The binder, a nanobody (VHH), covers a patch of mixed character: helices supply a greasy strip with acidic residues at its edges, and a neighbouring loop adds proline and tryptophan. The target is a TfoX/Sxy family protein from a Thermoleophilia bacterium. Every structure and every binding outcome here is a computed prediction from modelled complexes, not a measurement.

Target sequence: MSPGTGAPEGMRNIGPTTAKWLTEVGIDSPERLRRVGAAEAYRMIKAWRPWDVTLILLWALEGAINDIDWIDVSPERRLELRREVDEVEPD

Starting binder sequence: EVQLQASGGGLVQAGGSLRLSCAASRSIADAYLAGWYRQAPGKQRELVASITLLGLTNYPDSVKGRFAISRDNAENTVYLQMNSLKPEDTAVYYCNTAFGGGRDFWGQGTQVTVSS

Structure prediction before any mutation:
């Protein structure tokens, strides 16, 4: 019984607030979220509402794409994702 | 390639209003986000208003209720209405549009100076 609104709704880790934010930036389906990827989706939402977003969102998006709980995103994977979203800091 | 030109800045007394315009050289209808940022001397650039493809807006508490962003896709223009201006709003204001995939475009700044 999915409400059919906020298109990525129903994915693991994705509650109504996160689904709404994804839709607001044009990520309107689970398939599109998978194509965009966690890091890019995080960057788009953070650009839209930087004051409301923490790294937990990044873990939630990654877990949603891989169908695992966000808490289970490994420490190694978290470091990779942090580097990807902080790409404005290269040497 | 999108070229953005910001205008409408100037000197205004505290309590006054200004309207900034950001004209784009081509369509911005597909930009998922448009925004206005400001940078005062010695400070980091900060977001002061954003508007999504759907027309939803967001503001930091420091300007909420005083600033209003809008976009006119038919005119390829983004606006910032600034009311009840304070000396603390003195900064160079920049507009930005983002299309995803790292395709962010920035305008040249327009100076806003608010005297007490």
């Amino acid at each position: 019984m999915s409400p059919g609104t906020g298109a990525p709704e129903g994915m693991r880790n994705i509650g109504p607030t996160t689904a709404k934010w994804l839709t607001e930036v044009g990520i309107d389906s689970p398939e599109r979220l998978r194509r965009v990827g966690a890091a890019e989706a995080y960057r788009m939402i953070k650009a839209w509402r930087p004051w409301d977003v923490t790294l937990i969102l990044l873990w939630a998006l990654e877990g949603a794409i891989n169908d695992i709980d966000w808490i289970d995103v490994s420490p190694e994977r978290r470091l990779e994702l942090r580097r990807e979203v902080d790409e404005v800091e290269p040497d | 390639e999108v070229q953005l030109q910001a205008s409408g800045g100037g000197l205004v007394q505290a309590g006054g209003s200004l309207r900034l315009s950001c004209a784009a050289s081509r369509s911005i209808a597909d930009a998922y986000l448009a925004g206005w940022y400001r940078q005062a001397p010695g400070k980091q650039r900060e977001l002061v208003a954003s508007i999504t493809l759907l027309g939803l807006t967001n503001y930091p508490d420091s300007v909420k209720g005083r600033f209003a962003i809008s976009r006119d896709n038919a005119e390829n223009t983004v606006y910032l209405q600034m009311n009840s201006l304070k000396p603390e709003d003195t900064a160079v204001y920049y507009c930005n549009t983002a299309f995803g995939g790292g395709r962010d475009f920035w305008g040249q700044g327009t100076q806003v100076t608010v005297s007490s």

Numbering runs sequentially along each chain, so the binder's numbers follow no antibody scheme. In the starting model, target Trp48 is the hub. Binder Leu33 (CDR1), Ser50, Thr52, Leu56 and Asn58 (all CDR2) rest against it, and the Ser50 side chain also hydrogen-bonds to its backbone. Binder Tyr32 (CDR1) lies on target Val25 and Met44, while Leu33 also reaches Ala47 and Leu56 also reaches Glu24. Framework residues Leu47 and Pro60 meet target Trp51, Leu47 touching Pro50 as well. In CDR3, the backbone of Gly101 hydrogen-bonds to target Glu40. The starting design is the first template.

## Mutant 1: L56D/G101D

A double change is made to the binder: L56D/G101D. Leu56 covers target Glu24 and Trp48; Gly101 holds Glu40 through its backbone. The predicted outcome for binding is a decline, and the template stays. Neither aspartate has a reliable modelled placement. Both substitutions bring negative charge near acidic target residues, a plausible cause of repulsion, but the pair cannot be separated here.

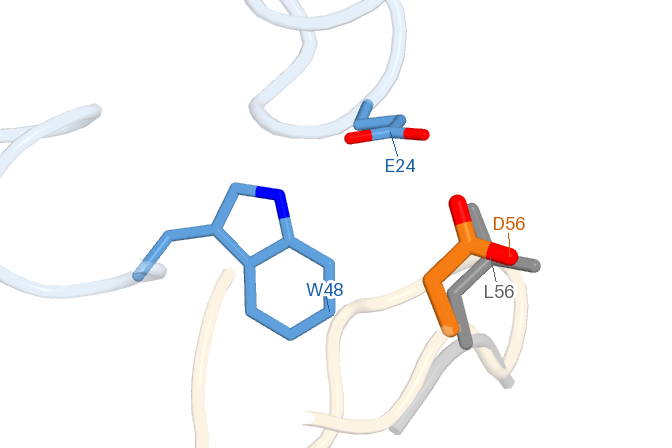
Close-up of L56D, laid onto the earlier design's pose, with the old side chain gray, the new one orange and target Glu24 and Trp48 blue. The close-ups each come from a single predicted structure, whose polar contacts are dashed; the text goes by what most predictions agree on, which may be fewer bonds.

## Mutant 2: Y32F/T52N

Tyr32 lies on target Val25 and Met44, and Thr52 on Trp48. The Y32F/T52N mutant is predicted to gain affinity, and both substitutions are carried forward. Phe32 keeps the tyrosine's contacts. Asn52 stays on Trp48 and its side chain adds a hydrogen bond to the backbone of Glu24, while binder Leu54 now touches Glu24 too. The new polar bond may help, though the two substitutions are not tested apart.

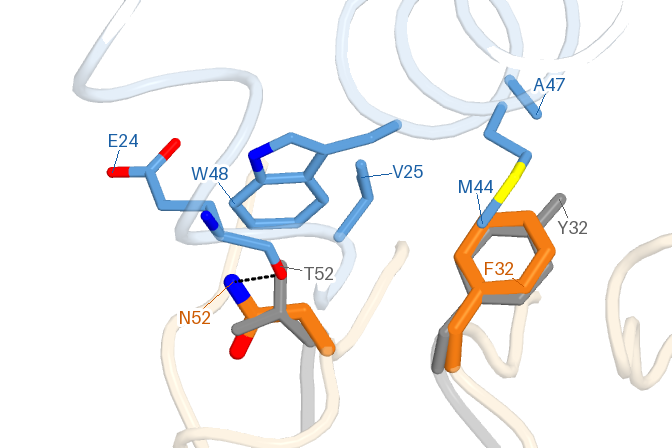
Close-up of Y32F and T52N with target Glu24, Val25, Met44, Ala47 and Trp48.

## Mutant 3: L56V

Leu56 in CDR2 spans target Glu24 and Trp48. Once L56V is made, the interaction with the target is predicted to be undermined, so Leu56 remains in the template. The model gives Val56 no dependable position. Valine is also hydrophobic but shorter, so it probably fills the space beside Trp48 less well.

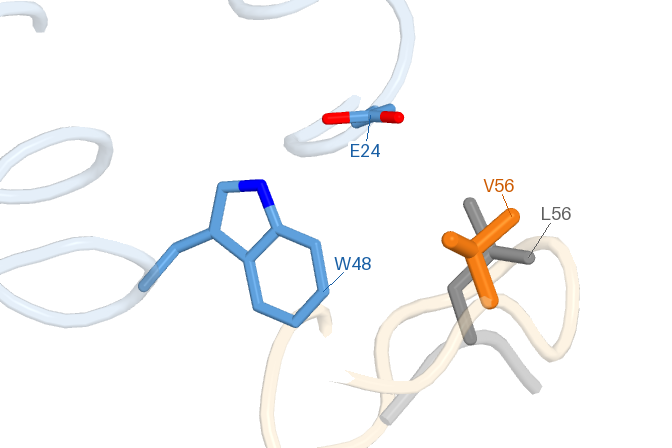
Close-up of L56V with target Glu24 and Trp48.

## Mutant 4: G101P

Gly101 sits in CDR3, where its backbone hydrogen-bonds to target Glu40. Predicted annotation for G101P: affinity-reducing. The template is unchanged. Pro101 cannot be placed with confidence, and the bond to Glu40 is not seen. Proline's backbone is much more restricted than glycine's, which may prevent the loop from adopting the shape it needs.

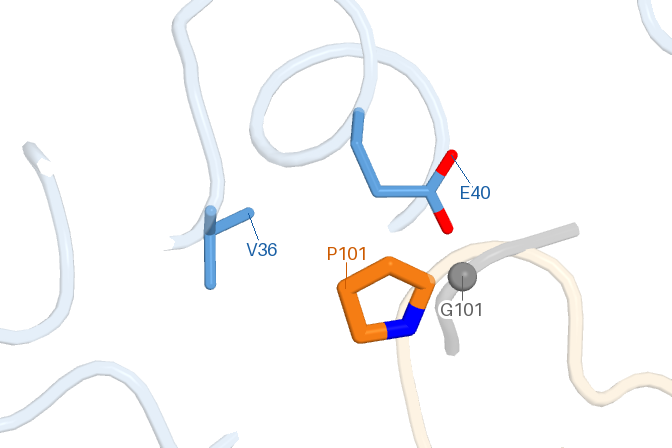
Close-up of G101P with target Val36 and Glu40.

## Mutant 5: L53Q

Leu53 is in CDR2 but makes no lasting contact with the target. Binding of the binder after L53Q is predicted to be better than that of the template, and Gln53 is carried forward. Gln53 makes no lasting contact either. Nearby, the Ser50 side chain regains its hydrogen bond to the backbone of Trp48, while Leu54 lets go of Glu24. A polar side chain may simply suit this spot better than a greasy one; the contacts alone do not settle it.

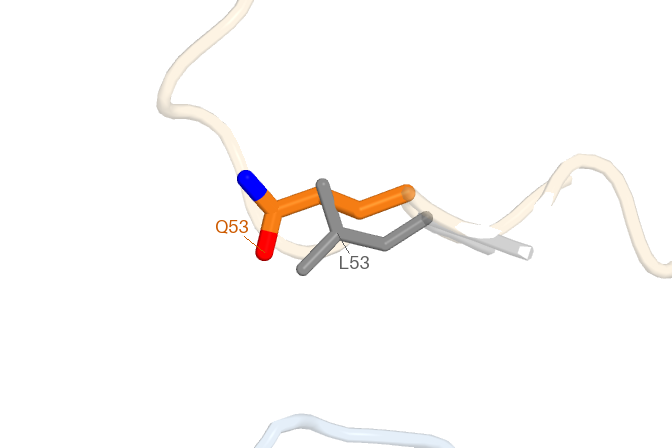
Close-up of L53Q, with no target residue near enough to be drawn.

## Mutant 6: N52H

A change is made to the binder: N52H. Asn52 rests on target Trp48, and its side chain hydrogen-bonds to the backbone of Glu24. The predicted outcome for binding is a large decline, and Asn52 stays. His52 finds no trustworthy placement. Its ring is bulkier than the asparagine side chain, and probably does not fit the same space.

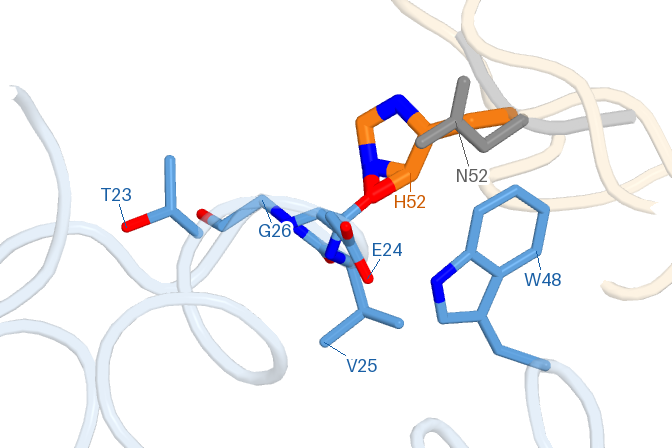
Close-up of N52H with target Thr23, Glu24, Val25, Gly26 and Trp48.

## Mutant 7: N52Y

The same asparagine, with its bond to Glu24 and its contact with Trp48, is now replaced by tyrosine. The N52Y mutant is predicted to lose affinity, by a wide margin, and is not kept. The modelling offers no secure position for Tyr52. Size is again the likely obstacle, since tyrosine is much larger than asparagine.

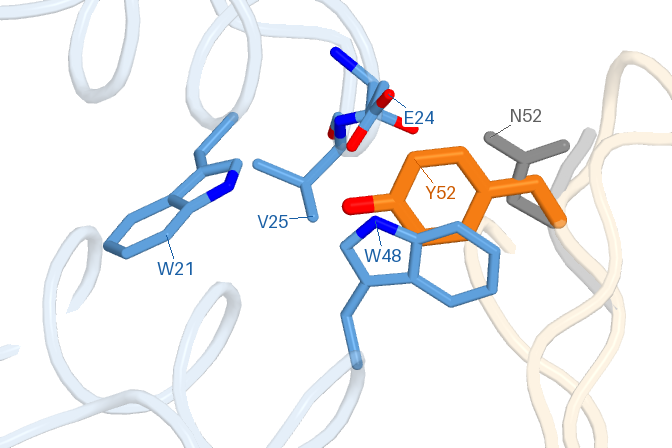
Close-up of N52Y, laid onto the earlier design's pose, with target Trp21, Glu24, Val25 and Trp48.

## Mutant 8: L33M

Leu33 in CDR1 nestles against target Ala47 and Trp48. Once L33M is made, the interaction with the target is predicted to be greatly strengthened, and Met33 joins the template. Met33 touches the same two residues, so the list of contacts does not explain the size of the gain. Methionine's longer, more flexible side chain may fit this greasy surface more closely.

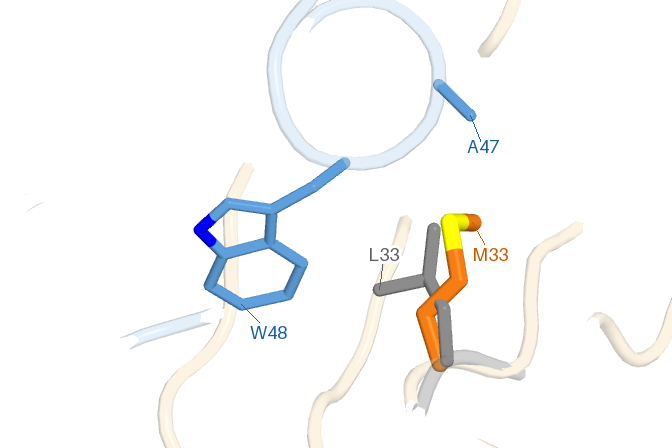
Close-up of L33M with target Ala47 and Trp48.

## Mutant 9: G100V/G102S

Two CDR3 glycines are replaced. Gly100 only grazes target Glu40 and Met44, and Gly102 only grazes Glu40. Predicted annotation for G100V/G102S: affinity-neutral. The template stays. Val100 now sits on Met44, and Ser102 skims Arg43. Arg43 also receives a backbone hydrogen bond from binder Phe99 and a salt bridge from binder Asp104. These extra contacts bring no predicted gain, and the model does not show why.

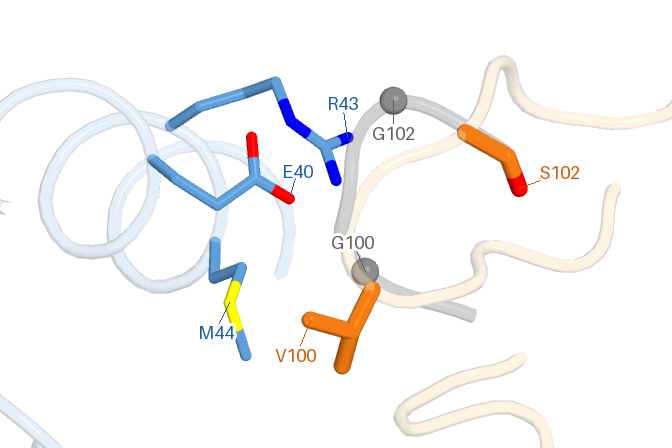
Close-up of G100V and G102S with target Glu40, Arg43 and Met44.

## Mutant 10: N52Q

Asn52 still bonds to the backbone of Glu24 and lies on Trp48. Binding of the binder after N52Q is predicted to be far worse than that of the template, which keeps its asparagine. No credible position emerges for Gln52. Glutamine carries the same amide on a longer chain, so length, not polarity, is the likely problem.

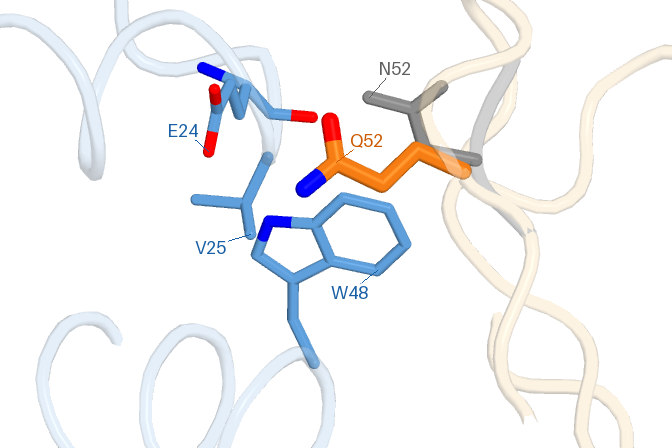
Close-up of N52Q, laid onto the earlier design's pose, with target Glu24, Val25 and Trp48.

## Mutant 11: N52Y

A change is made to the binder: N52Y, this time on the template that carries Met33. Asn52 has the same partners as before, Glu24 and Trp48. The predicted outcome for binding is again a large decline, and the template stands. Tyr52 still lacks a convincing placement. Met33 evidently does not make room for the large ring.

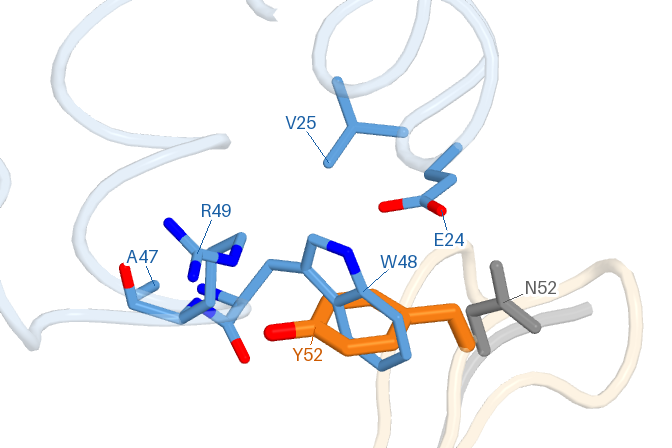
Close-up of N52Y, laid onto the earlier design's pose, with target Glu24, Val25, Ala47, Trp48 and Arg49.

## Mutant 12: M33W

Met33 lies on target Ala47 and Trp48. The M33W mutant is predicted to lose affinity heavily, and Met33 is retained. Trp33 has no well-supported position in the model. It is hydrophobic and aromatic, but its rigid bulk is probably too much for this site.

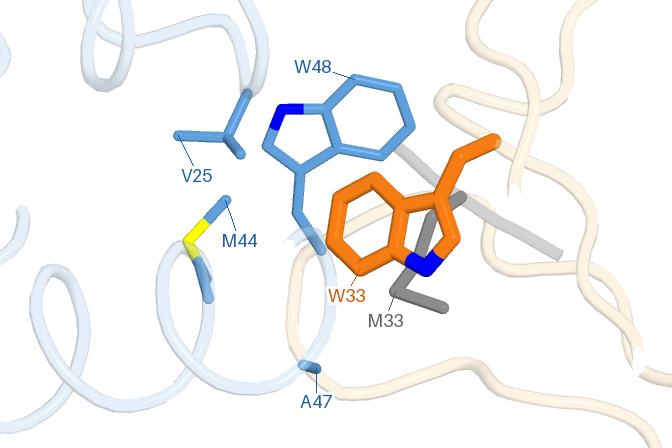
Close-up of M33W with target Val25, Met44, Ala47 and Trp48.

## Mutant 13: G100K

Gly100 has only light contact with target Glu40 and Met44. Once G100K is made, the interaction with the target is predicted to be preserved as in the template, which is left as it is. Lys100 lies along Met44, and the backbone of Gly102 gains a hydrogen bond to Glu40. The lysine forms no salt bridge with Glu40 in the model, which may be why its charge adds nothing.

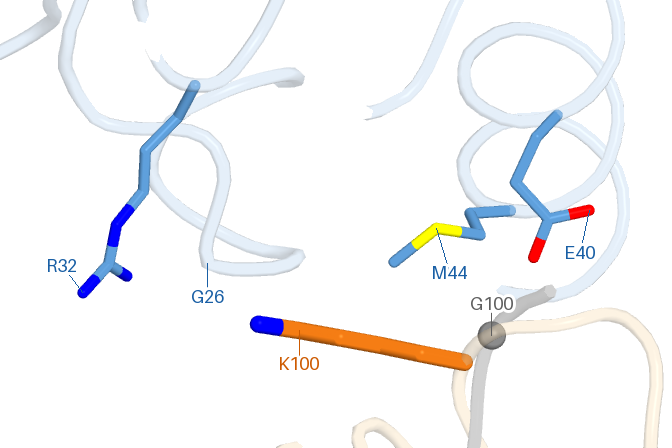
Close-up of G100K with target Gly26, Arg32, Glu40 and Met44.

## Mutant 14: F32Y/M33L

Both CDR1 positions return to their starting residues. Phe32 covers target Val25 and Met44; Met33 covers Ala47 and Trp48. Predicted annotation for F32Y/M33L: affinity-reducing. The template holds. Tyr32 and Leu33 recover the same contacts as the residues they replace. The L33M mutant already points to a cost for losing Met33; what Tyr32 contributes remains unresolved.

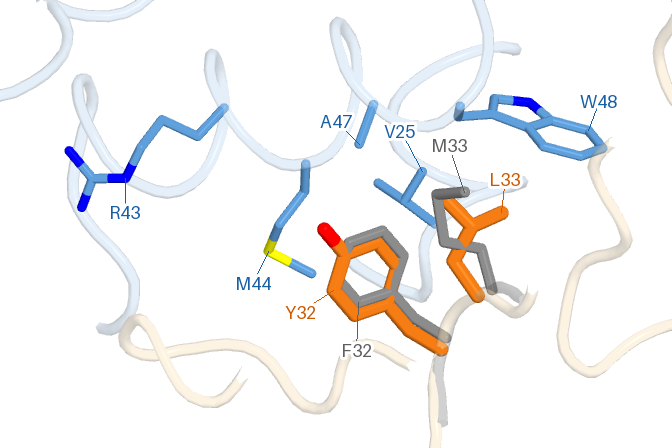
Close-up of F32Y and M33L with target Val25, Arg43, Met44, Ala47 and Trp48.

## Mutant 15: N58L

Asn58 in CDR2 touches target Trp48 and Trp51, and in this template its side chain also hydrogen-bonds to the backbone of Trp48. Binding of the binder after N58L is predicted to be on par with that of the template, so Asn58 stays. Leu58 rests on Trp48, Arg49 and Trp51. Added hydrophobic contact may offset the lost hydrogen bond.

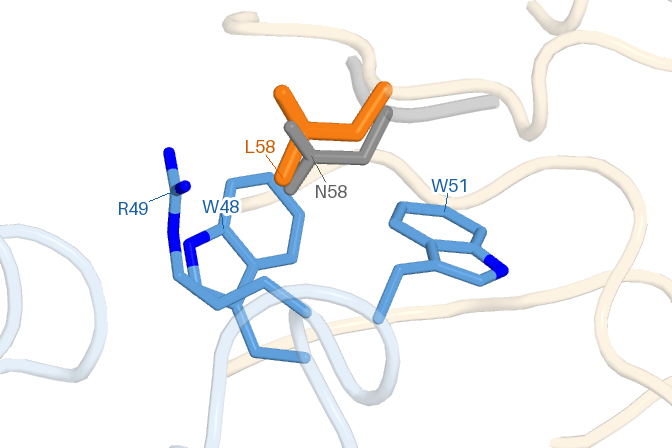
Close-up of N58L with target Trp48, Arg49 and Trp51.

## Mutant 16: A98L/G102S

A change is made to the binder: A98L/G102S. Ala98 in CDR3 has no stable target contact, and Gly102 only brushes Glu40. The predicted outcome for binding is no change, and neither substitution is adopted. Leu98 comes just within reach of Ala47, and Ser102 lightly meets Glu40, Arg43 and Val88. Such glancing contacts probably contribute little.

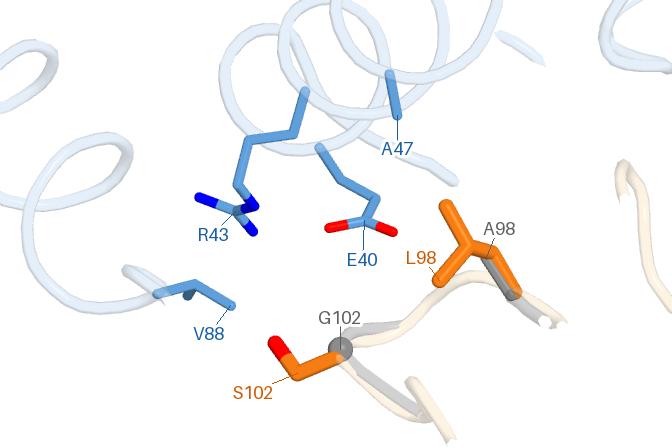
Close-up of G102S and A98L with target Glu40, Arg43, Ala47 and Val88.

## Mutant 17: G101P

Proline is placed at position 101 again, now with Met33 in the template. Gly101 still hydrogen-bonds to Glu40 through its backbone. The G101P mutant is predicted to lose affinity, and the glycine remains. Here Pro101 does rest against Glu40, but the backbone hydrogen bond is gone. Surface contact apparently does not replace it.

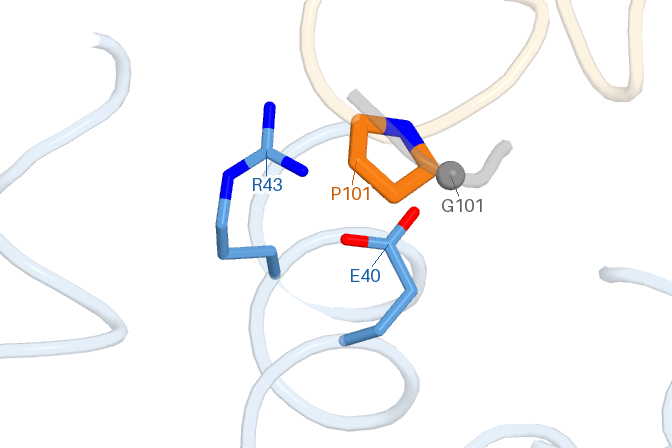
Close-up of G101P with target Glu40 and Arg43.

## Mutant 18: M33E

Met33 occupies the greasy surface formed by target Ala47 and Trp48. Once M33E is made, the interaction with the target is predicted to be severely undermined, and Met33 is kept. Glu33 has no position the model can support. Burying a negative charge against hydrophobic residues is likely to be costly.

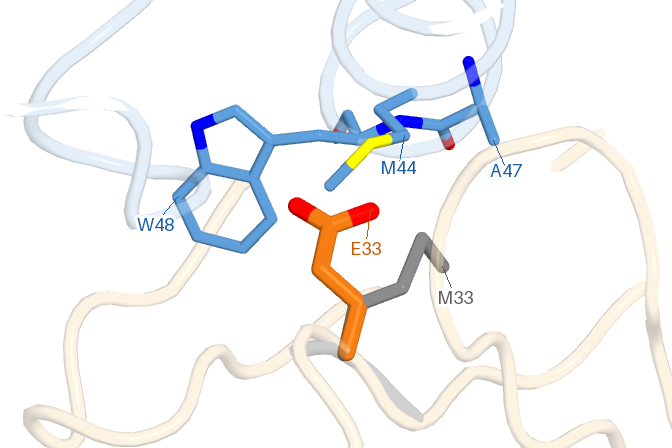
Close-up of M33E, laid onto the earlier design's pose, with target Met44, Ala47 and Trp48.

## Mutant 19: G100N

Gly100 makes slight contact with target Glu40 and Met44. Predicted annotation for G100N: affinity-neutral. The template is not replaced. Asn100 makes the same slight contacts, and the backbone of Gly102 gains a hydrogen bond to Glu40. Position 100 probably lies too far out for its side chain to matter much.

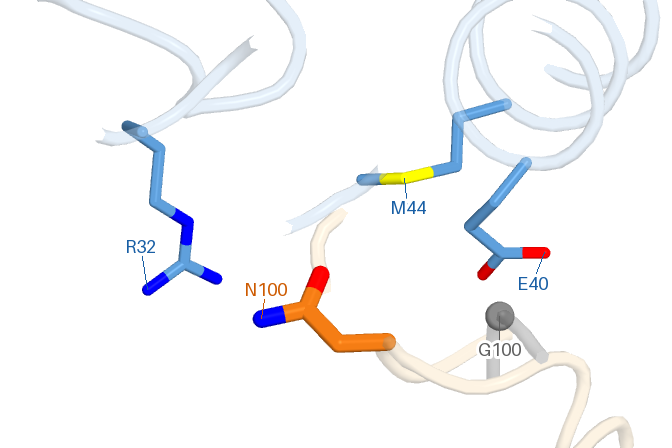
Close-up of G100N with target Arg32, Glu40 and Met44.

## The final design and what the target wants

The best design overall is the starting binder with Y32F, L33M, T52N and L53Q. Its binding is predicted to be far better than the start's.

Final binder sequence: EVQLQASGGGLVQAGGSLRLSCAASRSIADAFMAGWYRQAPGKQRELVASINQLGLTNYPDSVKGRFAISRDNAENTVYLQMNSLKPEDTAVYYCNTAFGGGRDFWGQGTQVTVSS

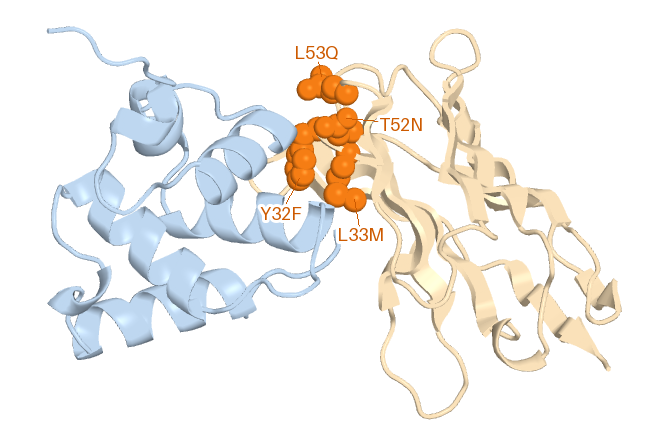
The whole final complex, target pale blue and binder pale orange, with the side chains that differ from the start as orange spheres.

The predictions favor a binder built around target Trp48. Position 33 needs a flexible, uncharged hydrophobic side chain: methionine is preferred to leucine, while tryptophan and glutamate are strongly disfavored. Position 52 favors the compact, polar asparagine; histidine, glutamine and tyrosine all fare far worse. Position 56 favors leucine over the shorter valine, and aspartate there fails in a pair with G101D.

Position 32 takes an aromatic residue against Val25 and Met44, but whether phenylalanine truly beats tyrosine is open, because each swap came with another substitution. Gly101 is best left alone, since proline costs predicted affinity on two templates. At position 53, glutamine is preferred to leucine even without direct contact.

Elsewhere there is latitude. Position 58 accepts asparagine or leucine, and position 100 accepts valine, lysine or asparagine without gain, valine having been tried only alongside G102S. Serine at 102 is tolerated in both pairs tested. Leu47, Ser50 and Pro60 also contact the target but are never varied, so their importance is inferred from the model alone. The things to avoid are excess bulk at 33 and 52, negative charge against the greasy surface, and the assumption that more contacts mean tighter binding.